Minibinder mutations against prefoldin subunit 1

The binder covered a helical surface on prefoldin subunit 1 from Phaffomycetaceae, formed by two stretches that lie far apart in the sequence. Methionine, alanine, isoleucine and tyrosine side chains offered nonpolar footing there, among lysines, glutamines and other polar residues. Every structure and binding effect described here was a computational prediction, with nothing measured.

Target sequence: MDQQLQKNKAELQMVQVQLDRKTVDAKLIDITKEELKSGSNENRVWEGVGKIFLSQSIDEYKDRLNQDQKNIFDQTKAMKIKRDYLTTSLEKTVDSMNSILSGKRPE

Starting binder, a 69-residue minibinder: MSEKEEEMLRLLEAMEELFEESMQMMQQAAQEAMQNGASEEEVQQIMMEYKEQYFAKDDELLNEMAKLL

The binder's first helix lay across the target's Lys7, Ala10, Glu11, Met14, Lys82 and Tyr85. Its second helix ran from Met14, Gln18, Arg21 and Lys22 to the stretch between Asp74 and Lys82. Each round mutated the best design so far, called the reference, and was compared with it.

In round 1, when it came to L12M, predicted binding got better. The binder's Leu12, in the first helix, had rested against the target's Lys82 and Tyr85. Methionine kept both and also reached Ile81, probably because its longer, flexible chain could stretch to that nonpolar surface. This variant became the reference.

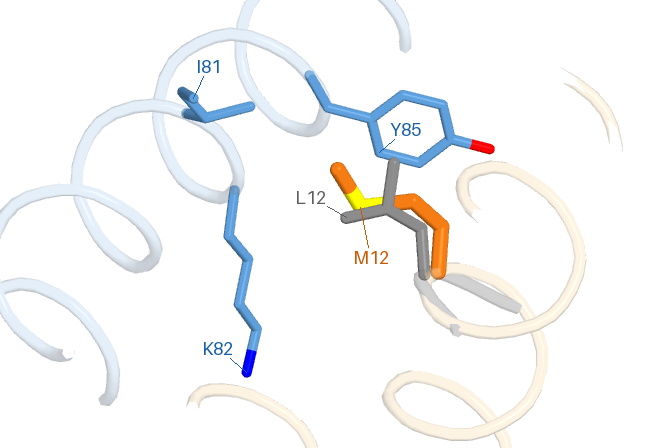
L12M beside the target's Ile81, Lys82 and Tyr85, with the old side chain gray, the new one orange and target residues blue. In every panel, a dashed line is a polar contact in that particular model; only those that persist from model to model count as bonds in the text.

Round 2 combined E52D, F55A and N63T in the second helix, and predicted affinity went up. Asp52 kept the salt bridge to the target's Arg21, and Thr63 kept the hydrogen bond to Gln75. Phe55 had covered the target's Met14, Gln18 and Arg21, whereas alanine only grazed Gln18. Elsewhere in the binder, Leu62 gained contact with Gln75, Met23 left Met14, and Asp58 lost its hydrogen bond to Gln18. Removing the ring may have let the helix settle differently, but no single mutation could be credited. All three were carried forward.

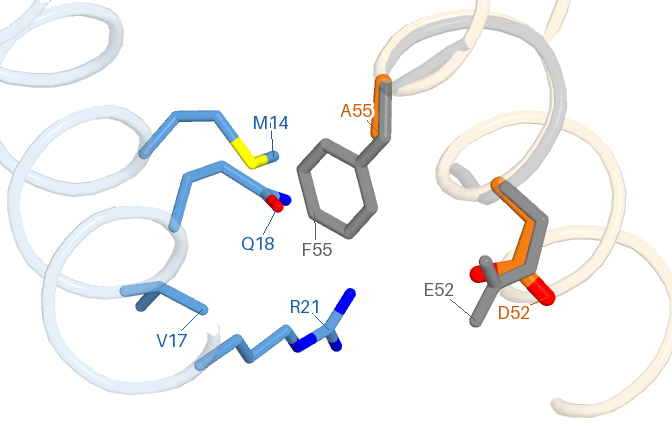
F55A and E52D near the target's Met14, Val17, Gln18 and Arg21.

With M12W, A55E and L62Y in place in round 3, predicted binding fell sharply, and the binder could not be placed reliably. Large rings replaced Met12 and Leu62, the latter of which had fitted against the target's Gln75, Ala78 and Met79, while position 55 gained a charge. Crowding was a plausible cause, and the reference stayed.

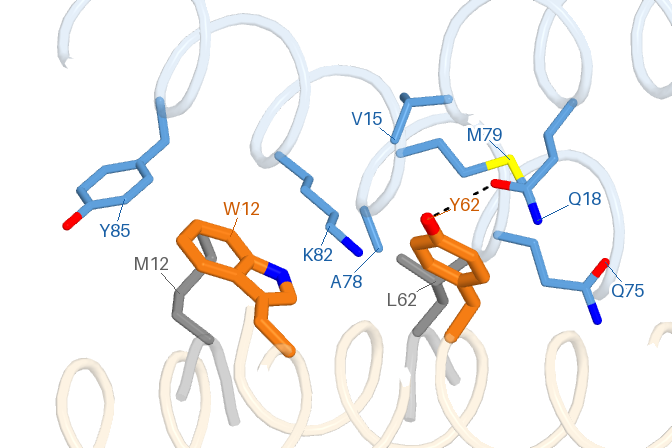
L62Y and M12W with target residues including Gln75, Ala78, Met79, Lys82 and Tyr85.

For round 4's E16V, A66N and L69F variant, expected binding was far weaker than the reference's. Glu16 had only skimmed the target, but Ala66 had sat against its Asp74, and Leu69, at the binder's tip, against Lys77, Ala78 and Ile81. Larger side chains may have fitted that end poorly, though no dependable pose emerged to show it.

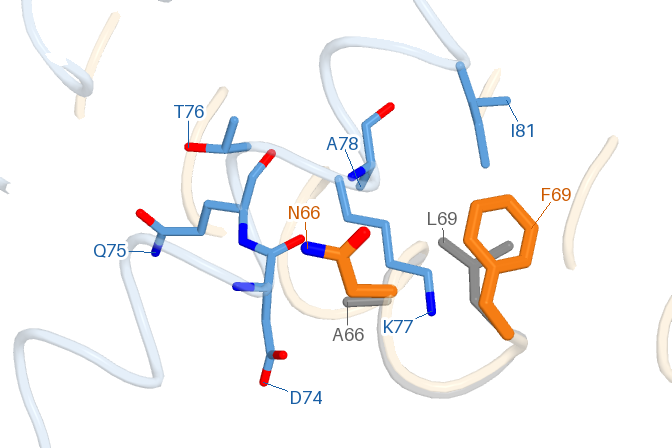
L69F and A66N overlaid on the reference's pose, near the target's Asp74, Lys77, Ala78 and Ile81.

Round 5 changed the first helix by M15L, E16D and F19Y, and a large impairment of predicted binding followed. Leu15 kept methionine's contact with the target's Lys82. Tyr19 hydrogen-bonded to the backbone of Glu11 and still touched Met14, but lost phenylalanine's contact with Ala10. Asp16 put a negative charge close to Glu11, so repulsion may have contributed. The variant was dropped.

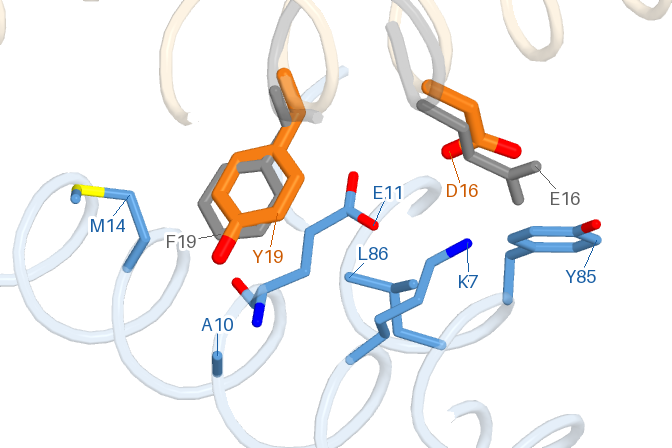
F19Y and E16D with target residues including Ala10, Glu11, Met14 and Tyr85.

Next to the reference, round 6's F19L, E20A and D52S variant was predicted to bind much worse, with no trustworthy placement. It removed the ring that covered the target's Ala10, Glu11 and Met14, along with the acids that paired with Lys7 and Arg21. Any of these losses could have mattered.

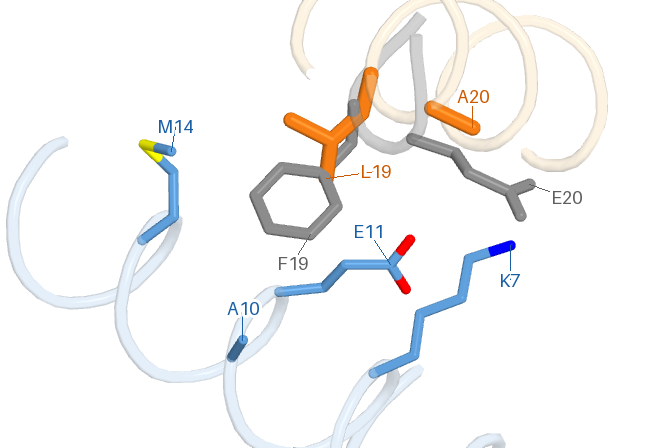
F19L and E20A facing the target's Lys7, Ala10, Glu11 and Met14.

As for E16Q, Y54V and A66V in round 7, predicted binding got much worse and the pose became uncertain. The binder's Tyr54 had lain against the target's Met14 and hydrogen-bonded to Lys82, and valine has neither its reach nor its hydroxyl. Valine also suits helices less well than the alanine it replaced at position 66. The effect of neutralizing Glu16 could not be separated out.

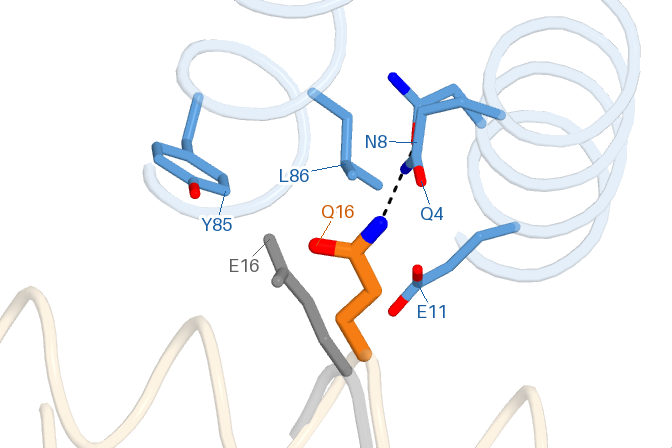
E16Q among the target's Gln4, Asn8, Glu11, Tyr85 and Leu86.

Round 8 tested D58S alone, and predicted affinity went far down. Asp58, in the second helix, had formed a salt bridge with the target's Lys82, whereas the uncharged serine merely brushed Gln18 and Met79. The binder's Met65 also lost contact with Ile81, and its Glu16 ended up near the like-charged Glu11. The salt bridge appeared to be an anchor that kept the wider interface aligned, and Asp58 was retained.

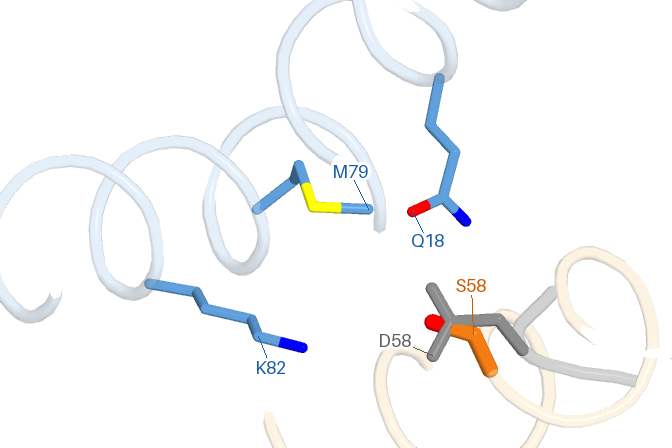
D58S beside the target's Gln18, Met79 and Lys82.

With E16Y, Y54L and L62M in round 9, predicted binding fell steeply, leaving no credible model of the complex. Leucine could not supply Tyr54's hydrogen bond to the target's Lys82. That was one possible cause, alongside the new ring near Glu11 and the more flexible chain over Ala78 and Met79.

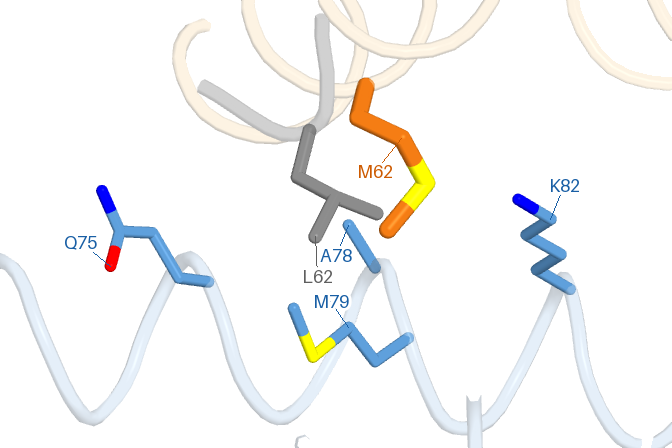
L62M next to the target's Gln75, Ala78, Met79 and Lys82.

For round 10's L69M variant, expected binding was about on par with the reference's. Methionine touched the target's Lys77, Ala78 and Ile81 just as leucine had, although the binder's Glu16 sat near Glu11 again. The tip seemed to accept either medium-sized nonpolar chain, and the reference kept leucine.

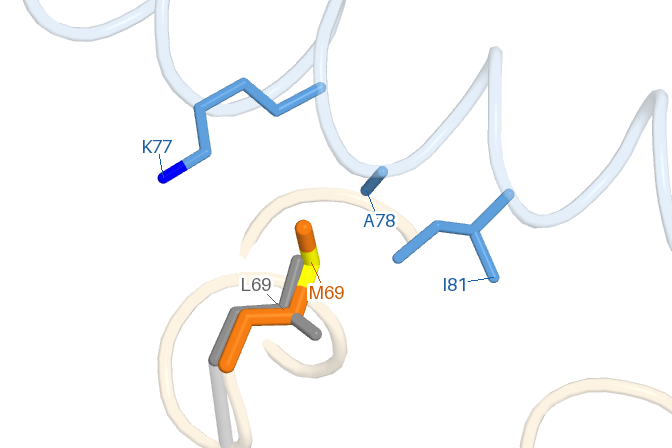
L69M against the target's Lys77, Ala78 and Ile81.

Round 11 introduced A55G, D58E and A66V, and the predicted result was severe impairment, without a settled pose. Glutamate preserved the charge at position 58, but its extra length may have spoiled the pairing with the target's Lys82. Glycine and valine could also have weakened the second helix.

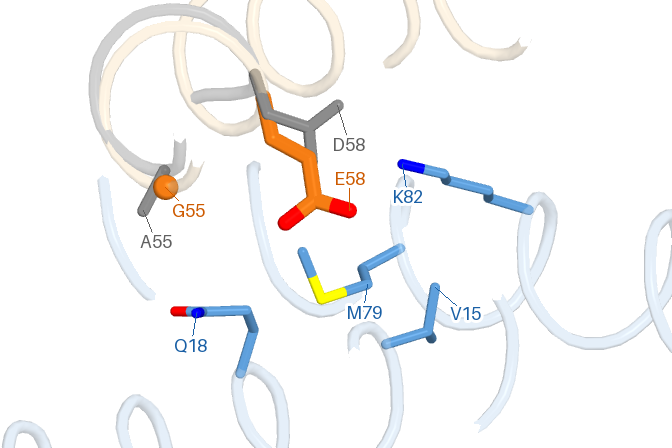
D58E and A55G overlaid on the reference's pose, near the target's Val15, Gln18, Met79 and Lys82.

Compared with the reference, round 12's K51F, D52R and L69V variant was predicted to bind worse. Phe51 extended lysine's contact with the target's Met14 to Gln18 and Arg21, and Asp58 regained its hydrogen bond to Gln18. However, Arg52 gave up the salt bridge to Arg21 and found no lasting partner, and the shorter Val69 lost Ala78. The binder's Tyr54 also lost its hydrogen bond to Lys82, and Glu16 lay near Glu11. These costs apparently outweighed the gains.

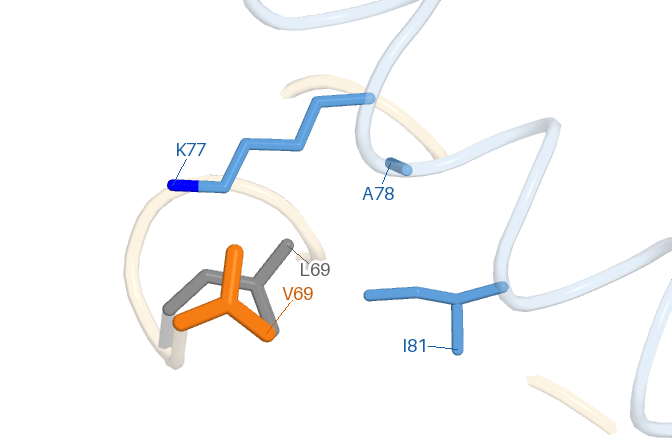
L69V beside the target's Lys77, Ala78 and Ile81.

When it came to A55I in round 13, predicted binding got worse. Isoleucine made fuller contact with the target's Gln18 than alanine had, so the contacts alone did not explain the drop. A branched, nonpolar chain may have been a poor match for that polar neighbor. Ala55 stayed.

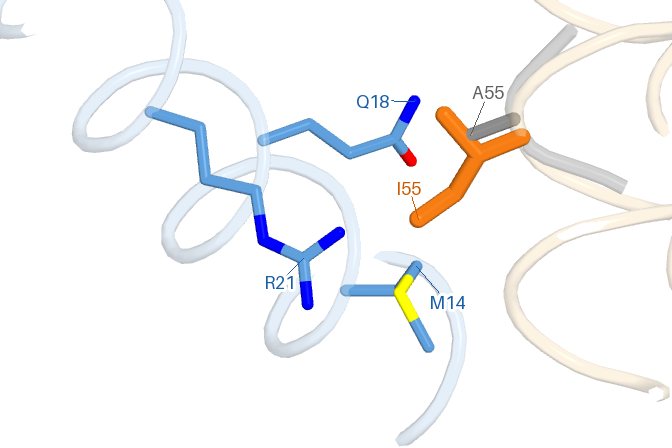
A55I facing the target's Met14, Gln18 and Arg21.

Round 14 tried K51R, and predicted affinity was essentially flat. Arginine leaned on the target's Met14 as lysine had, presumably through the nonpolar stem both share. The reference was unchanged.

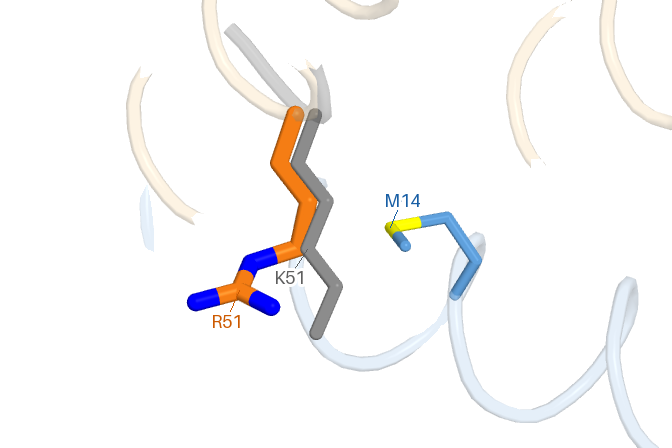
K51R beside the target's Met14.

With E16Y, E20Y and Y54V in round 15, predicted binding fell a long way, and no convincing placement was found. Tyr20 could not reproduce glutamate's salt bridge to the target's Lys7, and Tyr16 added bulk nearby. Position 54 also lost the ring that had bridged Met14 and Lys82.

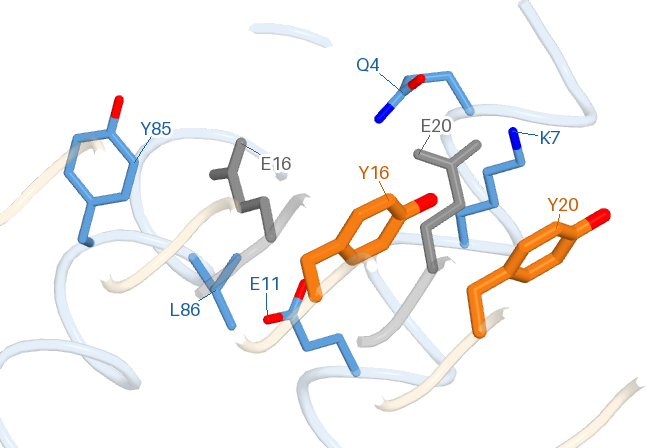
E16Y and E20Y near the target's Gln4, Lys7, Glu11, Tyr85 and Leu86.

For round 16's F19Y, E20D and A66G variant, expected binding was weaker than the reference's. Tyr19 again hydrogen-bonded to the backbone of the target's Glu11, keeping Met14 but trading Ala10 for Lys7. Asp20 kept the salt bridge to Lys7 without glutamate's close packing, and the binder's Glu16 paired with that lysine too. Gly66 made only glancing contact where alanine had rested on Asp74. The new polar bonds seemingly did not repay the lost packing.

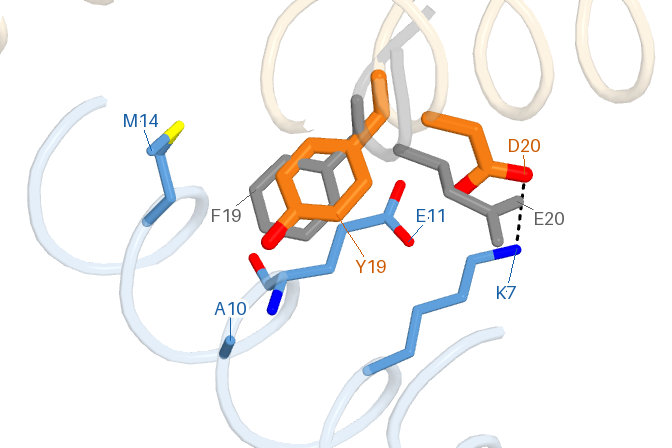
F19Y and E20D facing the target's Lys7, Ala10, Glu11 and Met14.

Round 17 altered the binder by E16I, F19Y and Y54H, and predicted binding was heavily impaired. Both aromatic residues that had touched the target's Met14 became more polar or smaller, and a branched chain entered beside Glu11. With the pose unresolved, the cause remained open.

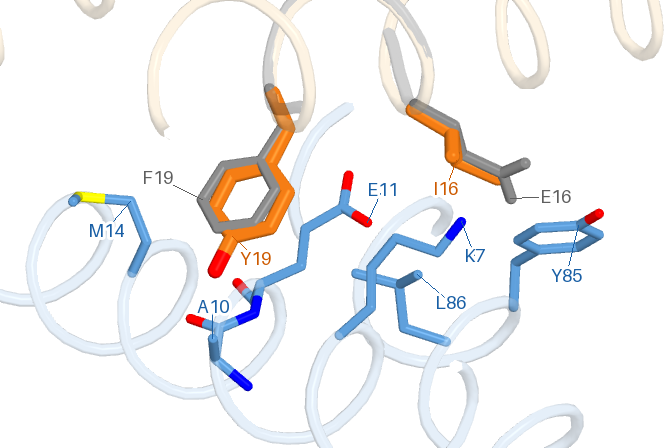
F19Y and E16I overlaid on the reference's pose, with target residues including Ala10, Glu11, Met14 and Tyr85.

Next to the reference, round 18's M12L, E16S and K51I variant was predicted to bind better. Leu12 restored the original residue, keeping the target's Lys82 and Tyr85 but giving up Ile81. Ser16 hydrogen-bonded to Glu11, replacing an acid that could repel it. Ile51 kept the contact with Met14, now with a fully nonpolar side chain. Either of the last two could have offset the reversion, though neither was tested alone. This variant became the reference.

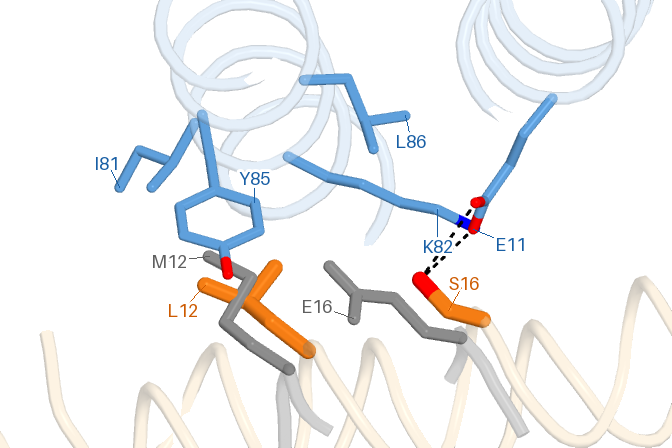
M12L and E16S with the target's Glu11, Ile81, Lys82, Tyr85 and Leu86.

The round 18 design was the best overall, with a confidently modelled interface and far better predicted binding than the start. It differed from the start by E16S, K51I, E52D, F55A and N63T.

Final binder: MSEKEEEMLRLLEAMSELFEESMQMMQQAAQEAMQNGASEEEVQQIMMEYIDQYAAKDDELLTEMAKLL

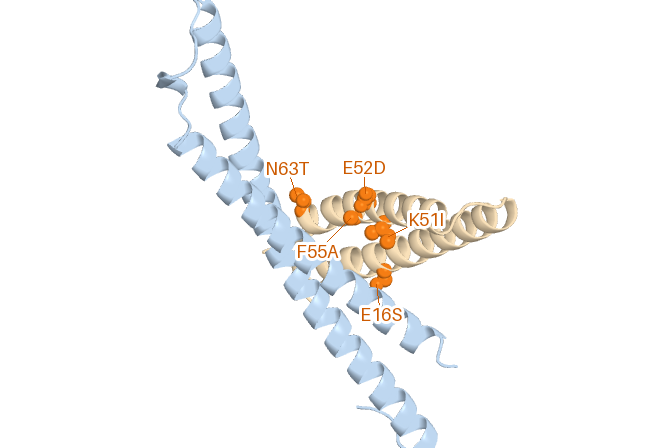
The whole final complex, with the target pale blue, the binder pale orange and side chains that differ from the start as orange spheres.

Overall, the predictions favored nonpolar cover for both target stretches. The binder's Phe19, Met23, Ile51 and Tyr54 surrounded the target's Met14. Leu9, leucine or methionine at 12, and Met15 lined Lys82 and Tyr85, while Leu62, Met65, Ala66 and leucine or methionine at 69 followed the stretch from Asp74 to Ile81. Acids suited the target's positive charges, most clearly Asp58 opposite Lys82, with Asp52 opposite Arg21 and Asp59 opposite Lys22. The best design also had small hydrogen-bonding residues in Ser16, facing Glu11, and Thr63, facing Gln75.

The clearest things to avoid, each tested alone, were exchanging Asp58 for serine and Ala55 for isoleucine. The predictions also disfavored every variant that replaced Phe19, Glu20, Tyr54, Leu62 or Ala66, as well as those without an acid at 52, although those changes always came with others.